Researcher: The target is a LysR family helix-turn-helix regulatory protein from Alphaproteobacteria: MRDINIKAIEYFESVARLGSVTKSAEELGVSPSAVSQQIRHLETQFGVKLFRREKRRLTLTQDGEILFQTAAQAFGALRNVRSAITRQRDLRNLIIRVSPSFGVRWLGPRIAGFLADNAEWNIRIDARAGKTVA

The starting design is a nanobody: QVQLVESGGRLVQTGGSLRLSCAASGDISGTLFMGWFRQAPGKEREFVAAIHRLVDEPYYADSVAGRFTISRDNAKNTVALQMNSLKPEDTAIYYCAALGVGVDIADVVYWGQGTQVTVSS

Modelled complex:
């Protein structure tokens, strides 16, 4: 971990995901030259090329593809965790679709009991008939 | 050797729908996007849509956004273009492409041979 520049891996992931050094620089809040420099440093540190240049176009090497798959998964997971933490603050949400009579007479009172002990949940009962069921 | 084979091009009426498919054979590792370009008679080849091979990141030209949907099946190295609400202006030869890092025509590494789409009035 200490010997690997996580910032450089983040820059690499952004370029490979977005397909553009310029768009990656915008996403990361840095200059395009800073992005390119960090990727070159990463290649030096790993001792492998991650991109291949061919007739003015850029492709991913096999090593680059391996790194990107792991990096995209890791950073994607971190972005999802941030969203999940934020959503927890806005309460957990559950939508239960039931017939009108079941919702009013049976399910509603039992959900009220559940919410008394689990106030972080936001439960909505959708008691409309399945007219829009697809 | 990499070969891209398109299918599904045909004549349809204005307002109709059509699905194009493209299958890649050979080793397309190193490319990051697959997508579609089109060339109308007397015009230059233009970008239509592309999708990232490894993550769900689709891209569309403004002229087709909301009407066309690109999708992929990584197990078969295939990409599909669902075209809805077709207009006479969509008449063109549609080319499948595998692209490197980017979605511009300059980033294309491999081209298919094309499939004709004709939208009648």
């Amino acid at each position: 971990m200490r010997d690997i520049n996580i910032k450089a891996i983040e820059y690499f992931e952004s370029v490979a995901r977005l397909g553009s050094v310029t768009k990656s620089a915008e996403e990361l809040g840095v200059s395009p030259s800073a992005v390119s420099q960090q990727i070159r440093h990463l290649e030096t540190q790993f001792g492998v090329k991650l991109f291949r240049r061919e007739k003015r176009r850029l492709t991913l090497t096999q090593d680059g593809e391996i790194l990107f798959q792991t990096a995209a998964q890791a950073f994607g997971a971190l972005r999802n965790v941030r969203s999940a933490i934020t959503r927890q603050r806005d309460l957990r949400n559950l939508i239960i679709r039931v017939s009108p009579s079941f919702g009013v007479r049976w399910l509603g009172p039992r959900i009220a009991g559940f919410l008394a002990d689990n106030a972080e949940w936001n439960i909505r009962i959708d008691a409309r008939a399945g007219k829009t069921v697809a | 050797q990499v070969q891209l084979v398109e299918s599904g091009g045909r004549l349809v009426q204005t307002g109709g729908s059509l699905r194009l498919s493209c299958a890649a054979s050979g080793d397309i590792s190193g490319t990051l996007f697959m997508g579609w370009f089109r060339q109308a008679p007397g015009k230059e080849r233009e970008f239509v849509a592309a999708i990232h091979r490894l993550v769900d990141e689709p891209y569309y030209a403004d002229s087709v956004a909301g009407r066309f949907t690109i999708s992929r099946d990584n197990a078969k190295n295939t990409v599909a273009l669902q075209m809805n609400s077709l207009k006479p202006e969509d008449t063109a030869i549609y080319y499948c492409a595998a692209l490197g890092v980017g979605v511009d025509i300059a980033d294309v590494v491999y081209w298919g041979q094309g499939t004709q789409v004709t939208v009648s009035s």

How does it sit?

Modeller: All structures and binding changes here are computed, not measured. Numbering runs sequentially along each chain, without an antibody scheme. CDR1 touches target Ala16, Gly19 and Leu60, CDR2 lies against helical Ala16, Arg17 and Phe68, and CDR3 runs along the target's Arg57 to Thr59 strand. Each candidate is compared with the reference, the best design so far.

Researcher: What does G30K do? Binder Gly30 shares a backbone hydrogen bond with target Leu60.

Modeller: It is predicted to impair binding, and no reliable pose emerges. Such a close backbone approach may leave little room for a side chain.

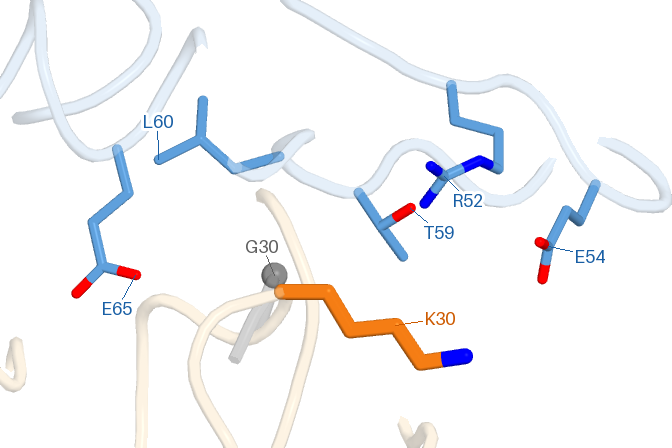
G30K near target Thr59, Leu60 and Glu65, with the old side chain gray, the new one orange and target residues blue. Each close-up shows one of several predicted models, with close polar atoms joined by dashes; the discussion ignores those that don't recur across predictions.

Researcher: And L54F, where binder Leu54 rests on target Phe68?

Modeller: The modelled interface improves, making this the reference. Phe54 keeps that contact and also reaches target Glu65 and Gln69. A broad aromatic ring probably covers this helix face better than leucine.

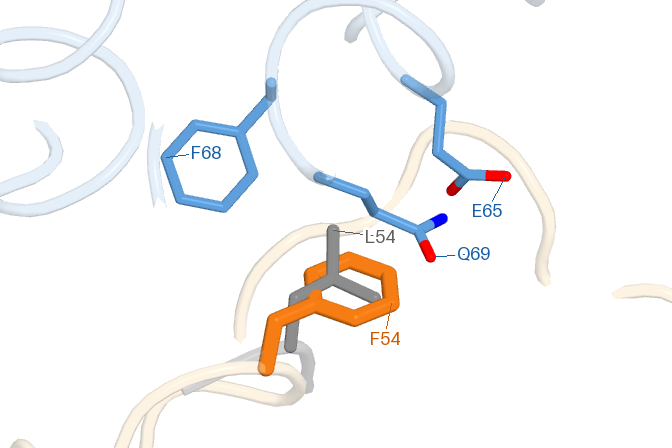
L54F with target Glu65, Phe68 and Gln69.

Researcher: Take H52D+F54L. Binder His52 hydrogen-bonds to the backbone of target Ala16 and Arg17 and leans on Arg17 and Phe68, while Phe54 covers target Glu65, Phe68 and Gln69.

Modeller: It comes out far behind in the prediction, with no dependable pose. Leucine at 54 previously supported a pose, so suspicion falls on aspartate, which lacks histidine's ring and cannot normally donate a hydrogen bond. Their effects aren't separated, though.

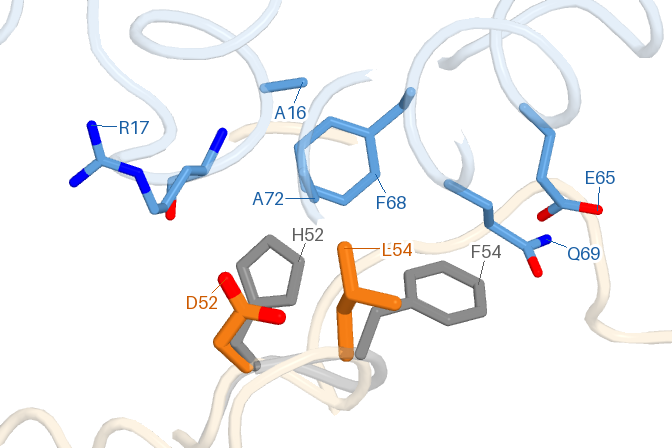
H52D+F54L laid onto the earlier pose, with target Ala16, Arg17 and Phe68.

Researcher: What about L32A+V108A? Binder Leu32 contacts target Ala16 and Leu60, and Val108's backbone hydrogen-bonds to target Arg57.

Modeller: The pair is predicted to improve binding and joins Phe54 in the reference. Ala32 only grazes its neighbours, and Ala108 keeps the backbone bond. Binder Val55, Glu57 and Val101 gain contact with target Phe68, Arg17 and Val15, respectively. Less bulk may let the loops settle closer, but neither mutation can be credited alone.

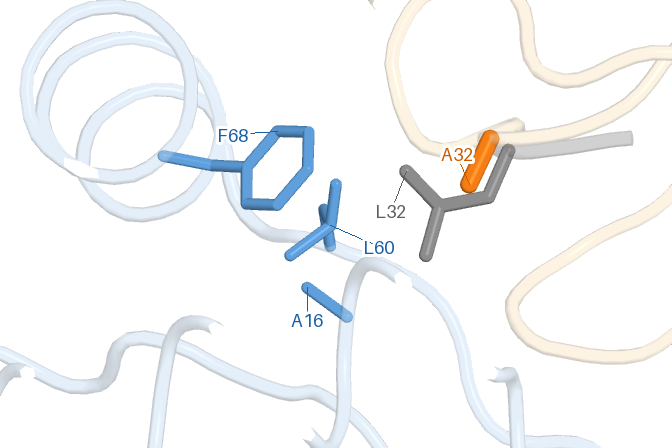
L32A with target Ala16, Leu60 and Phe68.

Researcher: How does S29Y+F33S fare? Binder Ser29 just brushes target Glu65, and Phe33 lies on target Gly19.

Modeller: The modelled interface deteriorates sharply, and the nanobody finds no convincing placement. Tyrosine might crowd the edge, or serine might leave the target's glycine uncovered; this candidate cannot distinguish them.

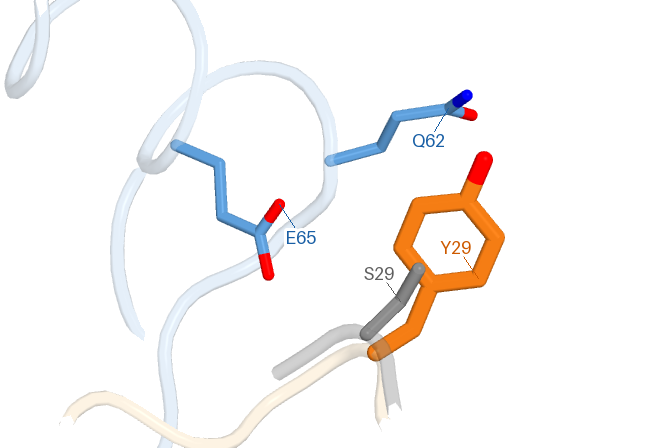
S29Y laid onto the earlier pose, with target Gln62 and Glu65.

Researcher: Consider A32V+A106P. Binder Ala32 skims target Ala16 and Leu60, and Ala106 skims target Arg57.

Modeller: It comes out about level in the prediction, so the reference stays. Val32 meets target Leu60 and Pro106 meets target Gly19. Binder Gly102 gains backbone bonds to target Gly19 and Val21, and Phe33 moves from Gly19 to Leu18. However, binder Val55 loses target Phe68 and Val101 loses Thr59. Gains and losses seem to cancel.

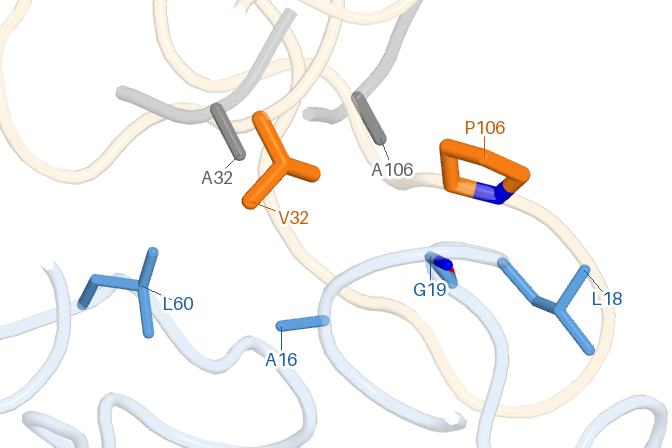
A32V+A106P with target Ala16, Leu18, Gly19 and Leu60.

Researcher: And G30A+V55R? Binder Gly30's backbone now bonds to target Leu60 and Glu65, and Val55 sits on target Phe68.

Modeller: These are predicted to impair binding severely, leaving no trustworthy pose. Even a methyl group may crowd position 30, while arginine puts a long, positive side chain near target Arg17. Either could be responsible.

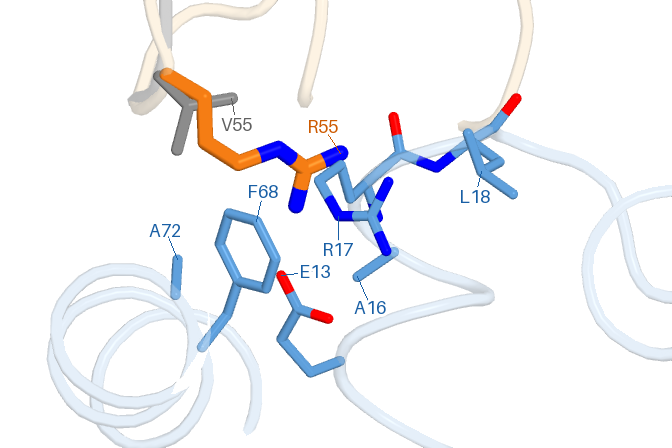
V55R laid onto the earlier pose, with target Glu13, Arg17 and Phe68.

Researcher: What happens with D56P? Binder Asp56 has no lasting contact with the target.

Modeller: It comes out behind in the prediction. Pro56 makes no lasting contact either, so contacts don't explain this. Proline restricts the backbone and removes its amide hydrogen, which could disturb the CDR2 turn.

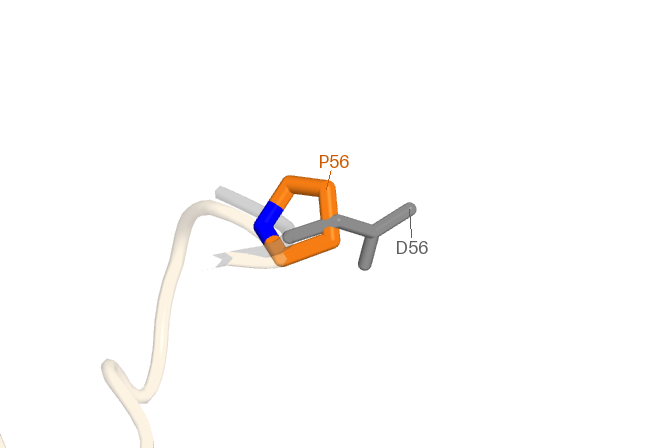
D56P, with no target residue close enough to draw.

Researcher: What of G30W, at the binder glycine bonded to target Leu60 and Glu65?

Modeller: The modelled interface deteriorates greatly, with no credible pose. Lysine and tryptophan differ chemically, yet each is unfavorable alone, suggesting that this spot needs glycine's small size or backbone freedom.

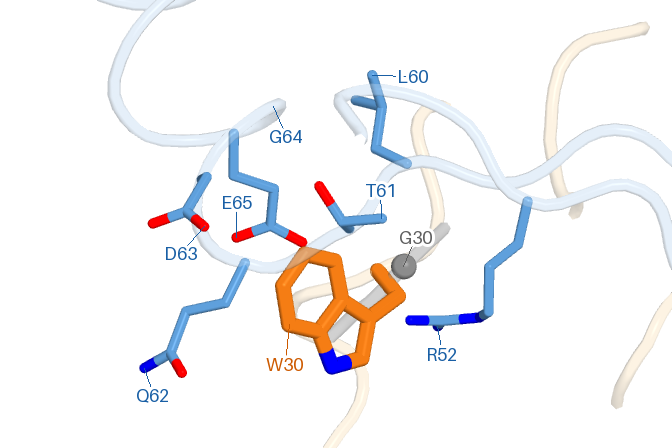
G30W laid onto the earlier pose, with target Leu60, Gln62 and Glu65.

Researcher: How about E57V? Binder Glu57 lies against target Arg17.

Modeller: It comes out ahead in the prediction and is carried into the reference. Val57 still rests on Arg17. Binder Phe33 and Tyr59 gain contact with target Leu18, and Tyr59 also hydrogen-bonds to its backbone. Glutamate looks like arginine's natural partner, but their modelled contact is packing rather than a salt bridge. Valine may suit the arginine's hydrocarbon stem and let its neighbours approach.

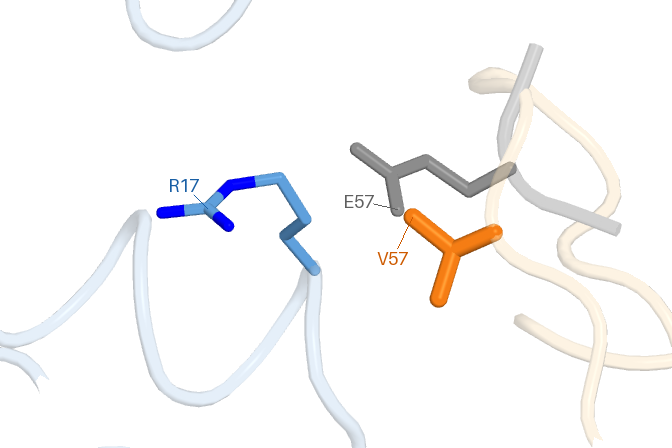
E57V with target Arg17.

Researcher: Take H52I. Binder His52 bonds to the backbone of target Ala16 and touches Arg17 and Phe68.

Modeller: It is predicted to impair binding markedly. Ile52 keeps only Phe68, and the pose shifts. Binder Phe33 leaves target Leu18 for Phe68, Val55 reaches target Gln69 and Gln73, and Gly30 loses its bonds to Leu60 and Glu65. Histidine's hydrogen bond probably holds the nanobody in register, which neither isoleucine nor the earlier aspartate seems able to do.

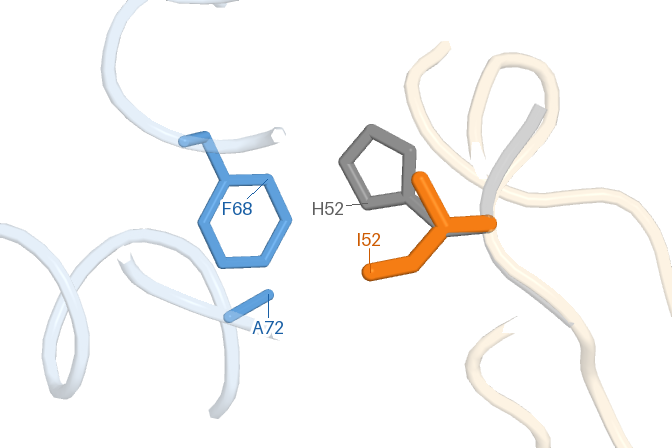
H52I with the old binder laid onto the new pose, beside target Phe68 and Ala72.

Researcher: And F33S alone? Binder Phe33 covers target Leu18 and Gly19.

Modeller: The candidate falls far behind in the prediction, without a reliable pose. Serine alone is therefore enough to unsettle this complex. Glycine leaves its backbone exposed, a surface that a flat ring likely covers much better than a small polar group.

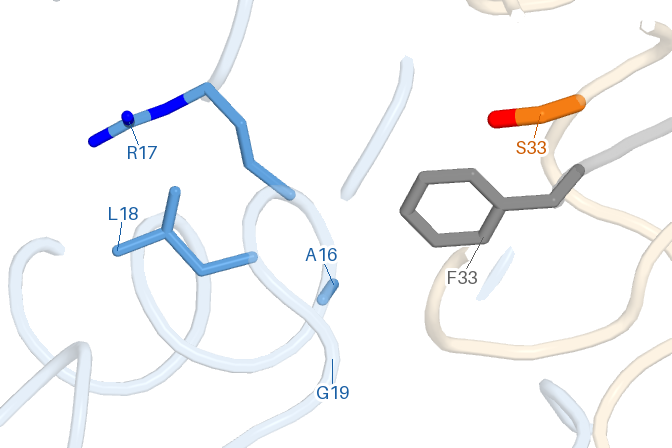
F33S with target Ala16, Arg17, Leu18 and Gly19.

Researcher: What does D56P do now that Val57 is its neighbour? Binder Asp56 still has no steady partner on the target.

Modeller: The modelled interface deteriorates substantially. Pro56 also stays clear of the target, but binder Phe33 loses target Leu18 and Tyr59 loses Lys23. A change in loop shape may be displacing residues that do make contact.

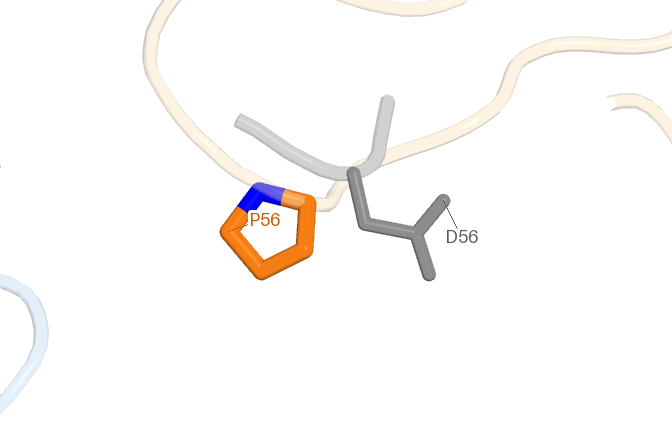
D56P, with no target residue near enough to show.

Researcher: And D56P+I105E, where neither original binder residue consistently touches the target?

Modeller: The combination is predicted to impair binding heavily. Neither replacement finds a steady partner. Binder Phe33 loses target Leu18, Tyr59 loses its bond to that residue's backbone, and Val57 loses target Arg17. Proline alone already causes a large predicted loss, so the part played by Glu105 is unclear.

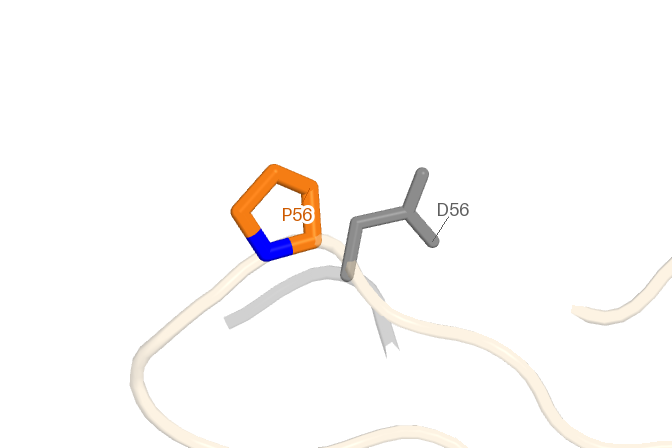
D56P, without any target residue in drawing range.

Researcher: What about V101L? Binder Val101 nestles among target Val15, Gly19, Phe51, Leu58, Thr59 and Leu60, with a backbone bond to Leu58.

Modeller: It comes out far behind in the prediction. Leu101 keeps the bond and much of the pocket, but trades target Val15 and Gly19 for Ala16, while binder Tyr59 stops packing against target Leu18. The pocket seems sized for valine, and the longer leucine may push the nanobody outward.

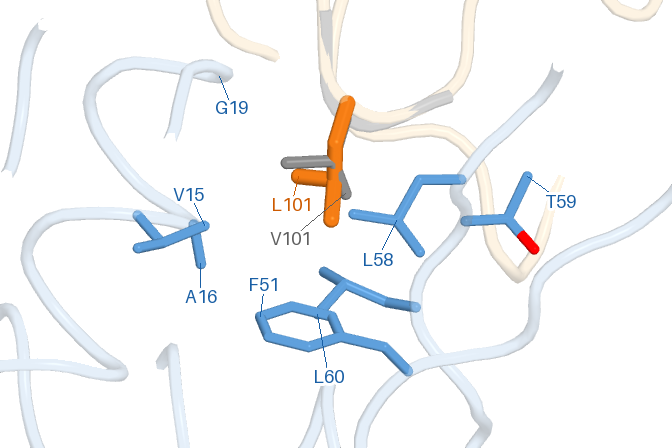
V101L with target Val15, Ala16, Gly19, Phe51, Leu58, Thr59 and Leu60.

Researcher: Which design is best overall?

Modeller: The one carrying L32A+L54F+E57V+V108A. It comes out far ahead of the start in the prediction, although confidence in its interface is only moderate. Its sequence is: QVQLVESGGRLVQTGGSLRLSCAASGDISGTAFMGWFRQAPGKEREFVAAIHRFVDVPYYADSVAGRFTISRDNAKNTVALQMNSLKPEDTAIYYCAALGVGVDIADAVYWGQGTQVTVSS

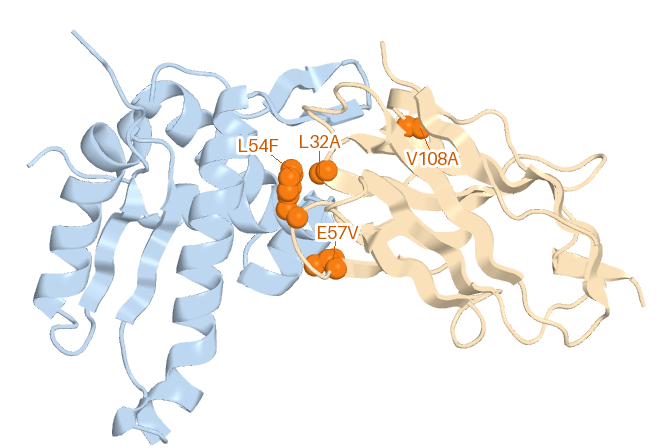
The final complex, with the target pale blue, the binder pale orange and side chains that differ from the start as orange spheres.

Researcher: What does this target want from a binder?

Modeller: Along the target's strand, the predictions favor backbone hydrogen bonds from binder Gly30 to Leu60, Val101 to Leu58 and Ala108 to Arg57, with a compact valine filling the pocket at 101. Across the helices and adjoining loop, they favor rings: binder Phe33 over target Leu18 and Gly19, His52 bonded to Ala16, Phe54 on Phe68 and Gln69, and Tyr59 against Leu18 and Lys23. Small nonpolar side chains complete the surface, with binder Val55 and Val57 at target Arg17, and the alanines at 32 and 108 favored as a pair.

The predictions argue against bulky side chains at binder position 30, serine at 33, giving up histidine's hydrogen bond at 52, leucine at 101, and proline at 56, even though that position has no steady contact with the target.